The target is a DUF3805 domain-containing protein from Bacteroidota.

Target sequence: MRHLISLLLLTGSILQLHAQDPQKVAISTTGCTVEVFCLPGRFDVYDLEDGSTVYADDCEKDGVTYGIYCIRLKNPVTDLKAAEDTMITYLDFLKLDYGIVKGKGYDKGHKLKKDDNTRGIYDTWEDVDKNKWKVKAWTNGNFICVLHVHSNKELPEKKTEIFLEGLRFPGMTNNK

Starting minibinder sequence: MRLKPDPNARSPDLVEMIAESIIAVIERRGERGDIDPEDARDFAAAVQEEADEFIEAIREAQQ

Modelled complex:
């Protein structure tokens, strides 16, 4: 009985660790990182006419899609209010791409890890197929990164929070 | 869904950059077969049309 209990506890701990832990992944060569629950493929990289660069990837695990849409701005937006307004325009256009038909409305003024040099916007959406979305956009003025989680099932609350809050800009630490 | 222009918000150049970035990803997904290539073209056209309308509204508001 002690042998079987010890073996089951050890095996269970190993399985829980692998199933629960996010991986920290670099967004190409940007110096940004995200915490993901599925291994993204290679990020698609696009150079835009103004010299900005787009980085995009997504993955699906357990019926949940996690997506990353990040742009490195050629001309940084040093006014964080203006950067927040730029994020709003980005989100409005992404709704077209994603077929979004309902939204709660932009919850503005978030700060990534309480860093005063960041701004974040949160929203929840519903698409034409009745999938539920949670979306968080982050900027430091040099980048605008949009992270989204969606599924036709209930979203996993803790994993969703970890993913949407797990972005780090270059020079940010996990110490906080 | 249709965007409502915010006449106080954005330059035409910024709106064009945003539309270009989204269209590039849509077109790549169509090329890879992640979505039907005809659907990708239709989505990209819709994004460009809305961007053009948004830009027109910005220019009218700036007069």
């Amino acid at each position: 009985m002690r042998h079987l209990i010890s073996l089951l506890l050890l095996t269970g701990s190993i399985l829980q660790l692998h199933a629960q832990d996010p991986q920290k992944v670099a967004i190409s060569t940007t110096g940004c990182t995200v915490e993901v629950f599925c291994l993204p493929g290679r990020f698609d990289v696009y150079d835009l006419e103004d010299g900005s660069t787009v980085y995009a990837d997504d993955c699906e695990k357990d019926g949940v899609t996690y997506g990353i849409y990040c742009i490195r701005l050629k001309n940084p937006v040093t006014d964080l209010k203006a950067a927040e307004d730029t994020m709003i325009t980005y989100l409005d256009f992404l709704k077209l791409d994603y077929g979004i038909v309902k939204g709660k409305g932009y919850d503005k003024g978030h700060k990534l890890k309480k860093d005063d040099n960041t701004r974040g916007i949160y929203d929840t959406w519903e698409d034409v197929d009745k999938n539920k979305w949670k979306v968080k956009a982050w900027t430091n003025g040099n980048f605008i990164c949009v992270l989204h989680v969606h599924s036709n099932k209930e979203l996993p609350e803790k994993k969703t929070e970890i993913f949407l809050e797990g972005l780090r800009f270059p020079g940010m630490t996990n110490n906080k | 869904m249709r965007l409502k222009p915010d006449p106080n918000a954005r330059s035409p150049d910024l709106v064009e950059m945003i539309a270009e970035s989204i269209i590039a990803v849509i077109e790549r997904r169509g090329e890879r077969g992640d979505i039907d290539p005809e659907d990708a073209r239709d989505f990209a056209a819709a994004v460009q049309e809305e961007a053009d309308e948004f830009i027109e509204a910005i220019r009218e508001a700036q007069q």

Every structure and outcome described here comes from a computed prediction of the interface, not from measurement.

Suppose p.Glu50Arg is present, reversing the charge of a residue in the binder's second helix that rests against target Leu96. Is the binder predicted to become poorer?

No, about as good as before, so the starting design stays. Arg50 still touches Leu96 and also reaches target Phe93. Both neighbors are nonpolar, which may be why the sign of the charge matters little.

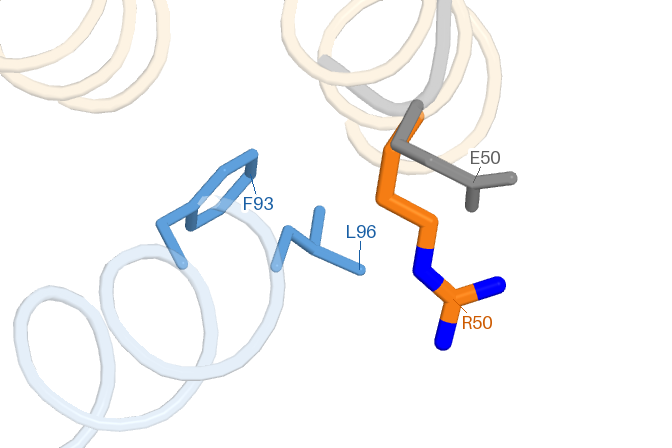
The p.Glu50Arg change beside target Phe93 and Leu96, with the old side chain in gray, the new one in orange and target residues in blue. Here and below, any dashes link polar atoms that lie close in one sampled model; only those that persist from model to model count as bonds in the text.

Binder Arg10, in a loop, lies against target Asp85 and hydrogen-bonds to its backbone and to target Thr89. How does p.Arg10Pro compare with the starting design?

It is predicted to outperform it by a wide margin and becomes the best design so far. Pro10 simply rests on Thr89, without either hydrogen bond. Proline restricts the backbone, so a stiffer loop may be worth more here than the polar contacts of a flexible arginine.

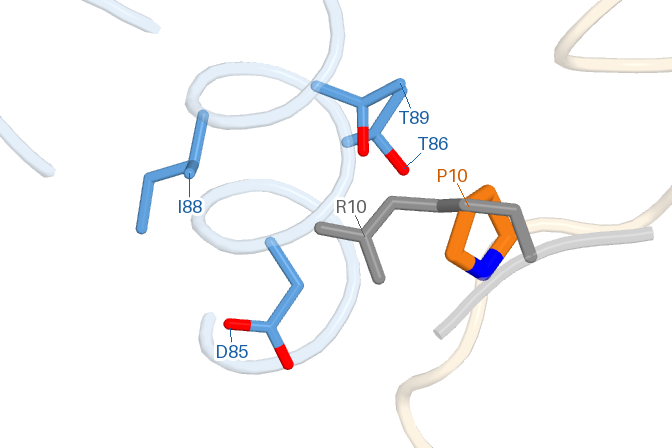
The p.Arg10Pro change with target Asp85, Thr86, Ile88 and Thr89.

Is predicted binding preserved, improved or reduced following p.Ala51Val, which enlarges a residue of the binder's second helix that touches target Phe93?

Reduced, and Ala51 stays. Val51 still meets Phe93, but binder Ile18 loses its contact with that ring. The branched side chain probably crowds a spot where both binder helices gather around the same target residue.

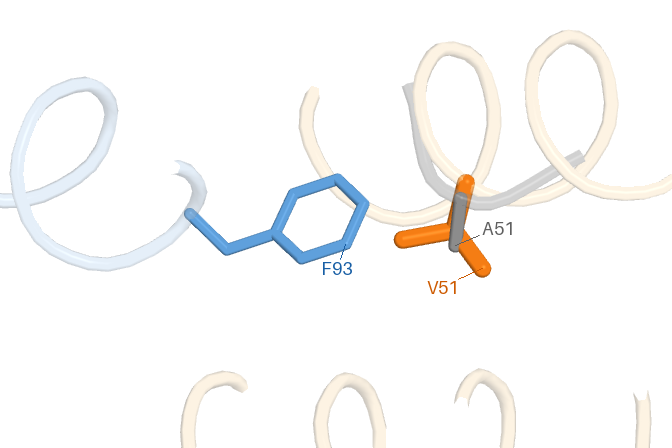
The p.Ala51Val change next to target Phe93.

Ser21, in the binder's first helix, touches target Leu48 and Val54 and hydrogen-bonds to target Tyr90, with a backbone hydrogen bond to target Tyr69 as well. Is modelled binding lower or higher after p.Ser21Met?

Much lower, so serine is kept. The mutant cannot be placed reliably on the target, leaving its contacts unknown. A likely explanation is that methionine is too large for this enclosed position and cannot replace the hydroxyl's bond to Tyr90.

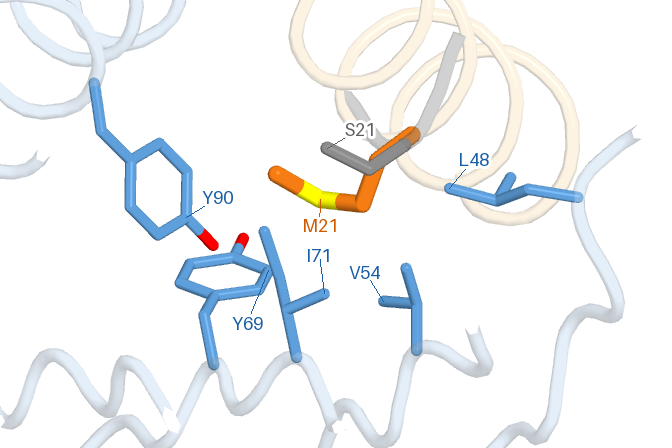
The p.Ser21Met change among target Leu48, Val54, Tyr69, Ile71 and Tyr90.

Hypothetically, would p.Ala51Leu, which puts a longer side chain where the binder's alanine meets target Phe93, make binding worse or better?

Far worse, by prediction, and no dependable arrangement of the complex emerges. Ala51 is retained. Since valine and leucine both fall short of alanine, the space beside Phe93 seems to suit little more than a methyl group.

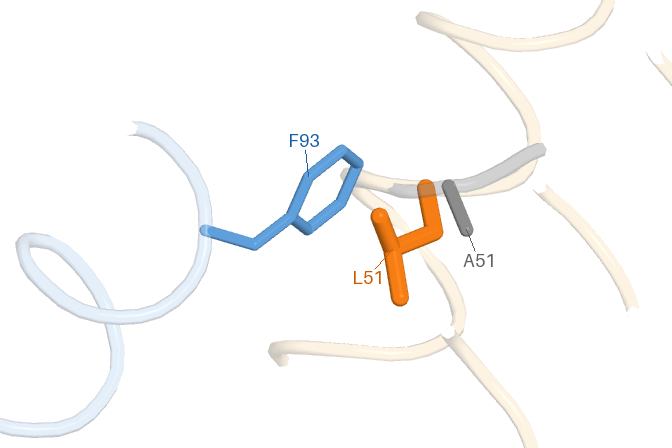
The p.Ala51Leu change near target Phe93, laid onto the earlier design's pose.

Suppose the binder carries p.Pro10Ser, replacing the loop proline that rests on target Thr89. Is it expected to bind more poorly?

Yes, much more poorly, and Pro10 remains. How this mutant sits on the target is uncertain. Small serine and long arginine both trail proline, which suggests that the benefit comes from proline's ring and constrained backbone, beyond merely removing a bulky, charged side chain.

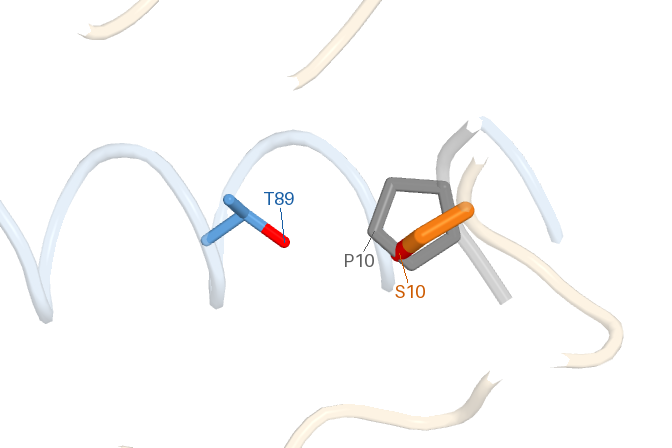
The p.Pro10Ser change beside target Thr89.

In the binder's first helix, Arg28 lies against target Tyr46. How does p.Arg28Asp fare against the best design so far?

It is predicted to underperform badly, with no trustworthy bound structure, so Arg28 stays. Aspartate is probably too short to cover the tyrosine ring. It also brings a negative charge close to target Asp44, where repulsion is plausible.

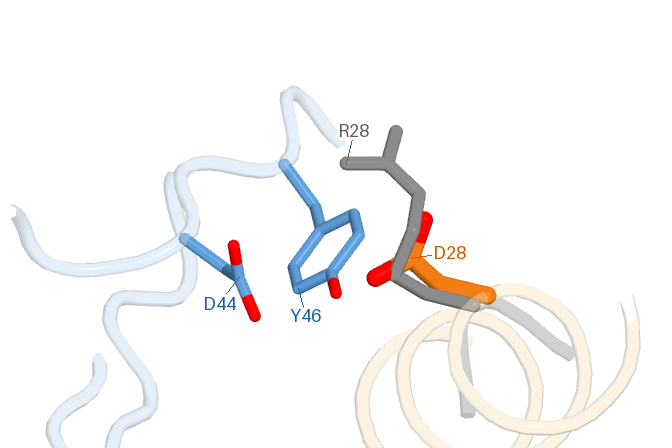
The p.Arg28Asp change with target Asp44 and Tyr46, overlaid on the earlier design's pose.

Binder Met17, also in the first helix, contacts target Leu48 and Asp50. Does p.Met17Tyr preserve, improve or reduce computed binding?

It reduces it sharply, and methionine is kept. The mutant's placement is too uncertain for its contacts to be read. Methionine can bend to follow a surface, whereas tyrosine's broad, rigid ring may not fit the same space.

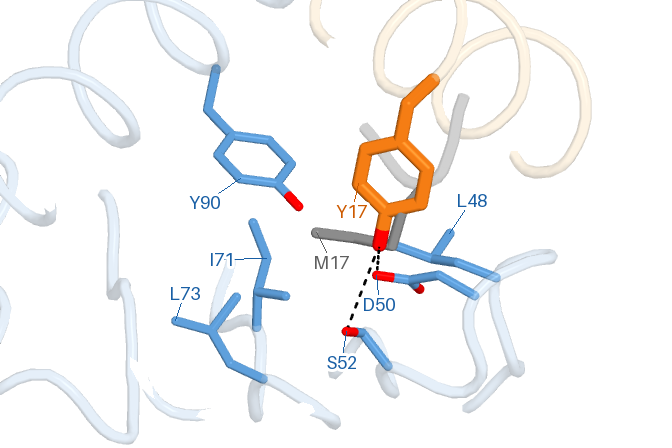
The p.Met17Tyr change among target Leu48, Asp50, Ser52, Ile71, Leu73 and Tyr90.

Is predicted binding lower or higher after p.Asn8Phe, at a binder loop position that only grazes target Lys81 and Asp85?

Far lower, so Asn8 stays. No clear binding mode is found, and asparagine's faint contacts do not explain so large a drop. It may help shape the loop, or an aromatic ring may be poorly suited to this charged patch.

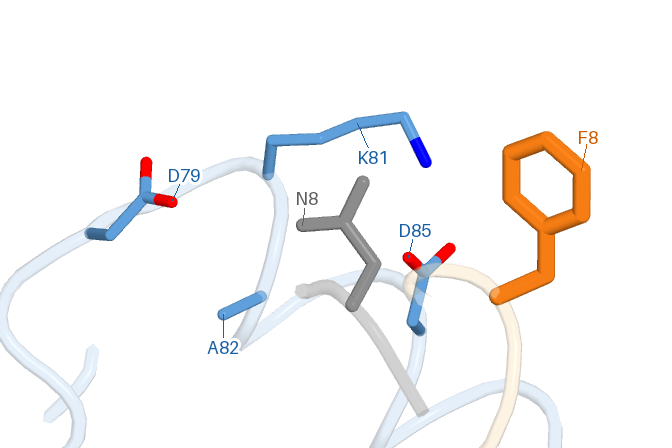
The p.Asn8Phe change near target Asp79, Lys81, Ala82 and Asp85, laid onto the earlier design's pose.

Arg32, in the binder's first helix, forms a salt bridge with target Asp44. Would p.Arg32Val make the binder worse or better?

Much worse, in the prediction, and Arg32 is retained. The complex cannot be modelled with confidence, but a short, uncharged valine has no way to form that salt bridge. Losing the charge pair is the likely cause, perhaps compounded by valine's weaker preference for helices.

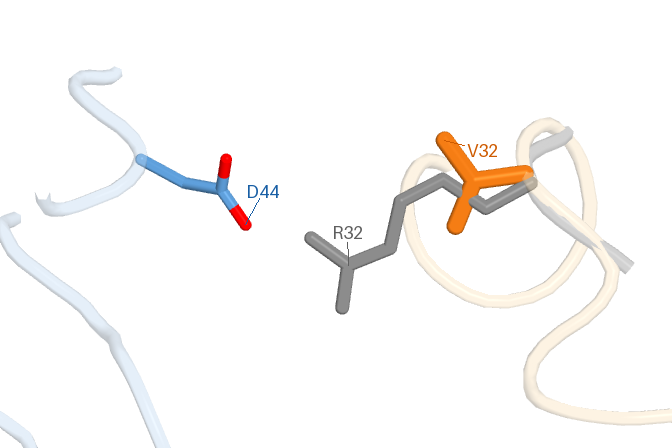
The p.Arg32Val change with target Asp44, overlaid on the earlier design's pose.

Suppose p.Ile18Val shortens the residue in the binder's first helix that nestles against target Thr89, Tyr90 and Phe93. Is the result predicted to be a poorer binder?

Yes, a poorer one, and Ile18 stays. Val18 touches the same target residues, although binder Glu20 no longer presses against target Glu49. With one carbon fewer, valine probably fills this largely aromatic hollow less completely, even while keeping the same neighbors.

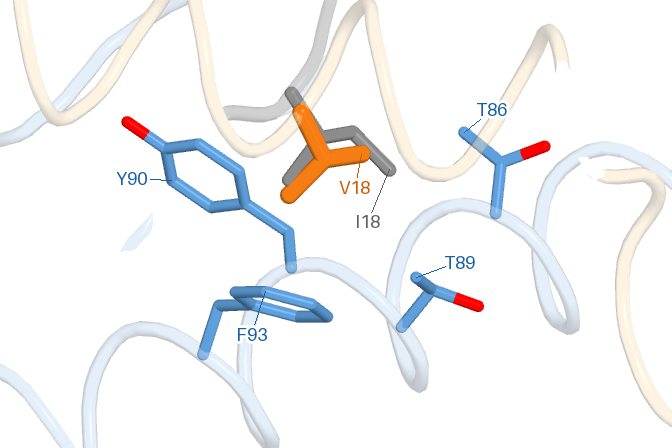
The p.Ile18Val change among target Thr86, Thr89, Tyr90 and Phe93.

Binder Val25 sits in the first helix against target Tyr46, Ala56 and Tyr69. How does p.Val25Thr compare with the best design so far?

It is expected to fall far behind, and its position on the target is unresolved. Val25 is kept. Threonine has nearly the shape of valine but swaps a methyl for a hydroxyl, so the probable cost is burying a polar group in a site that favors nonpolar contact.

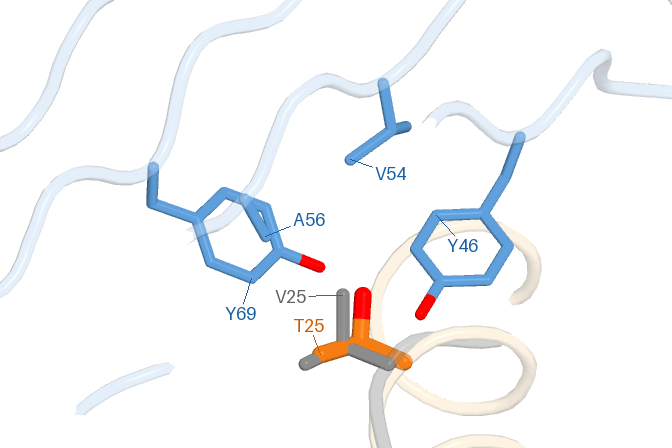
The p.Val25Thr change with target Tyr46, Val54, Ala56 and Tyr69, laid onto the earlier design's pose.

Glu20, in the binder's first helix, touches target Leu48 and Glu49 and hydrogen-bonds to the Glu49 backbone, despite the nearby like charge. Is modelled binding preserved, improved or reduced following p.Glu20Leu?

Reduced, so Glu20 remains. Leu20 makes no consistent contact with the target, and binder Phe54 loses touch with target Phe93. The backbone hydrogen bond appears to be worth more than any relief from repulsion between the glutamates.

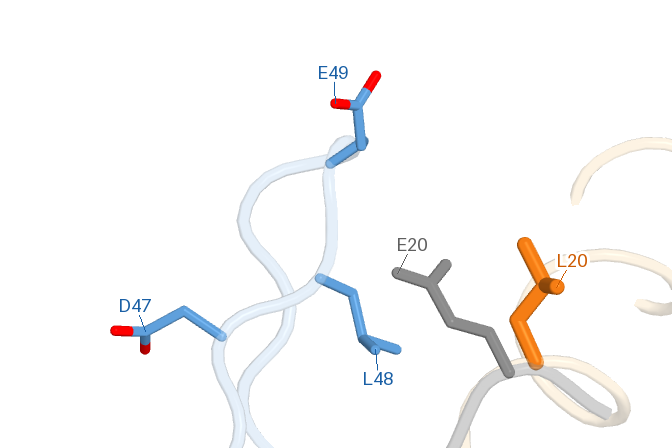
The p.Glu20Leu change beside target Asp47, Leu48 and Glu49.

Binder Ile22, in the first helix, contacts target Phe93, Leu94 and Asp97 and has a backbone hydrogen bond to target Tyr69. Is computed binding lower or higher after p.Ile22Phe?

Lower, and isoleucine stays. Phe22 keeps those nonbonded contacts and also leans on target Tyr69 and Tyr90, but the hydrogen bond is gone. Binder Arg29 gains a hydrogen bond to target Tyr98, while target Phe93 gains contact with binder Val47 and loses binder Phe54. The larger ring may shift the interface into a less comfortable fit despite the added contacts.

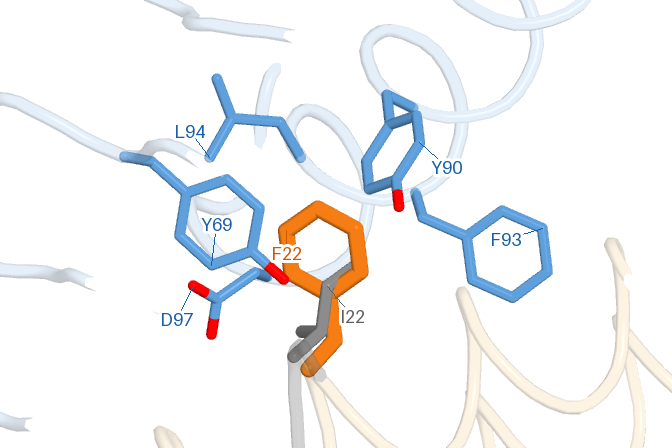
The p.Ile22Phe change among target Tyr69, Tyr90, Phe93, Leu94 and Asp97.

Hypothetically, would p.Phe54Leu, replacing a ring in the binder's second helix that touches target Phe93, make binding worse or better?

Better, by prediction, and the change joins Pro10 in the best design so far. Leu54 keeps the Phe93 contact, binder Val47 now reaches target Leu96, and binder Pro10 slips off target Thr89. Leucine may settle more easily in these surroundings, though the contacts offer no clear explanation.

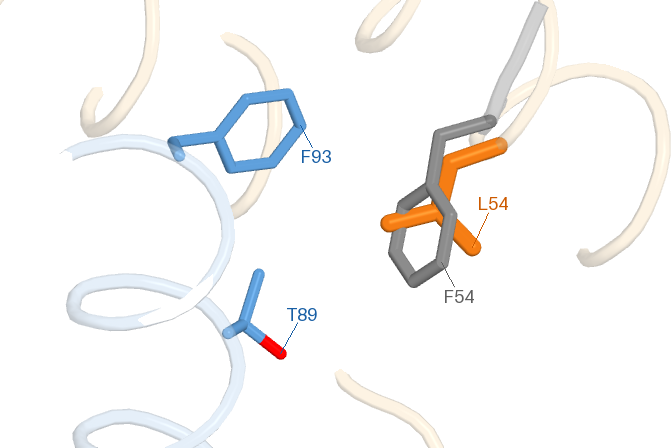
The p.Phe54Leu change with target Thr89 and Phe93.

Suppose p.Phe43Lys is introduced in the binder's second helix, where the phenylalanine only brushes target Leu96 and Asp97. Does predicted binding become poorer?

No, it becomes better, and Lys43 is carried forward. The lysine hydrogen-bonds to the backbone of Asp97. Elsewhere, binder Pro10 regains target Thr89, and binder Arg28 forms a salt bridge with target Asp44. A flexible, positively charged donor probably suits this acidic edge better than a ring with little to touch.

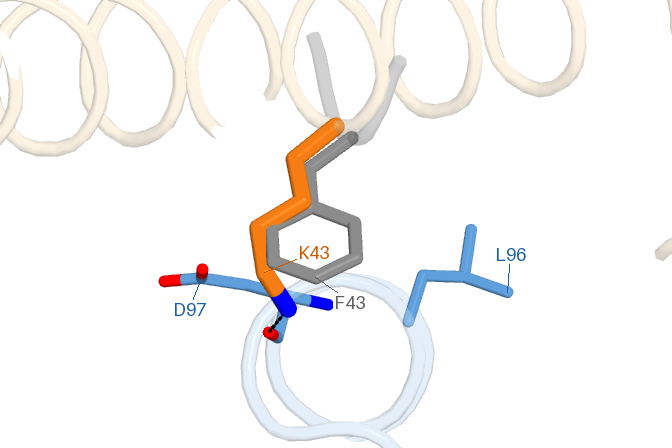
The p.Phe43Lys change beside target Leu96 and Asp97.

With Lys43 in place, binder Leu54 still rests on target Phe93. How does the reversal p.Leu54Phe compare with the best design so far?

It is predicted to roughly match it, so Leu54 stays. Phe54 makes only glancing contact with target Thr89 and Phe93. Leucine's earlier advantage does not reappear, suggesting that the preference at this position depends on the rest of the binder.

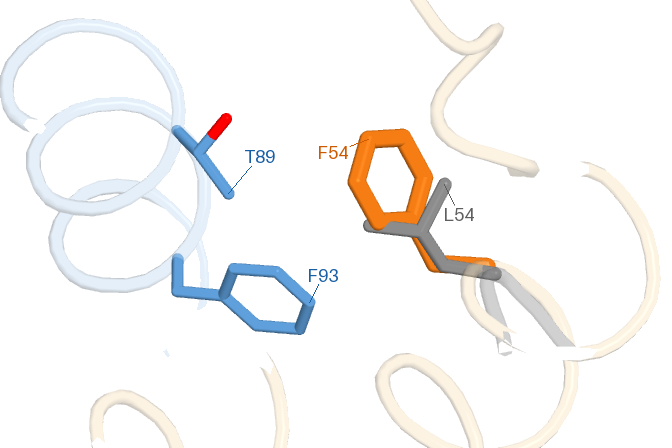
The p.Leu54Phe change with target Thr89 and Phe93.

Binder Ser21 continues to touch target Leu48 and Val54 and to hydrogen-bond to target Tyr90. Is expected binding preserved, improved or reduced following p.Ser21Ile?

Greatly reduced, and serine is retained. Ile21 touches Leu48, Val54 and target Ile71 but has no bond to Tyr90. Binder Met17 also loses target Asp50, and binder Val25 loses target Ala56. As with methionine here, a larger nonpolar side chain seems to sacrifice a useful hydrogen bond while crowding the site.

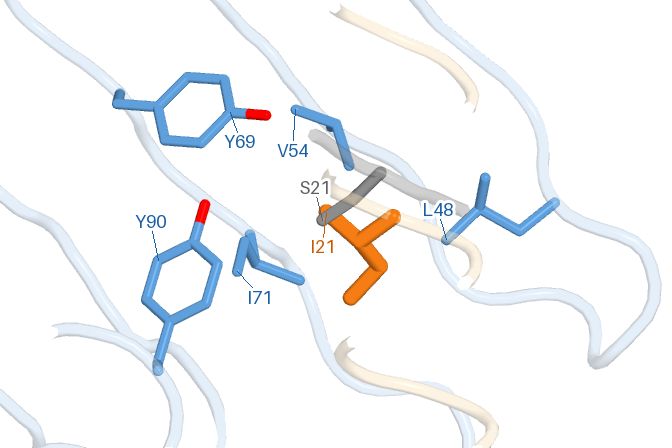
The p.Ser21Ile change among target Leu48, Val54, Tyr69, Ile71 and Tyr90.

The best design overall carries p.Arg10Pro + p.Phe43Lys + p.Phe54Leu. Its interface is modelled with confidence, and it is predicted to bind far better than the starting design.

Its sequence: MRLKPDPNAPSPDLVEMIAESIIAVIERRGERGDIDPEDARDKAAAVQEEADELIEAIREAQQ

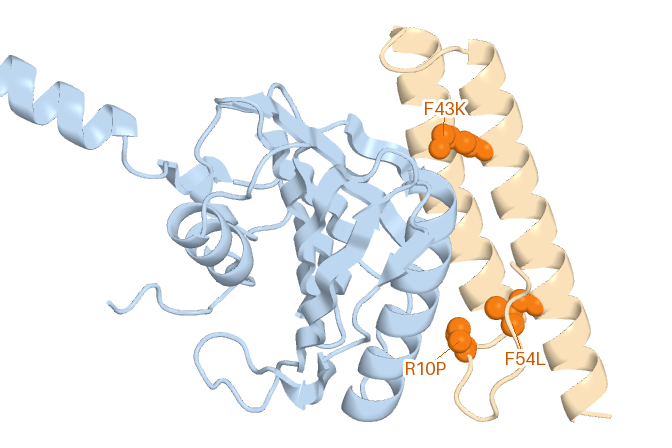
The whole final complex, with the target in pale blue, the binder in pale orange and the side chains that differ from the start as orange spheres.

Against this target, the predictions favor a first helix with closely fitted nonpolar side chains: Met17 against target Leu48, Ile18 and Ile22 around target Tyr90 and Phe93, and Val25 against target Tyr46, Ala56 and Tyr69. In their midst, binder position 21 does best with a small serine that hydrogen-bonds to Tyr90. The second helix covers Phe93 with a small Ala51 and with Leu54, although phenylalanine at 54 does about as well once Lys43 is present.

Around that core, the predictions favor proline at binder loop position 10 and well-placed polar groups: Glu20 for the backbone of target Glu49, Arg28 and Arg32 for target Asp44, and Lys43 for the backbone of target Asp97. Binder position 50 accepts glutamate or arginine. The binder changes they disfavor are added bulk at 21 or 51, aromatic rings at 8, 17 or 22, a shorter side chain at 18, a hydroxyl at 25, and removing or reversing the charges at 20, 28 and 32.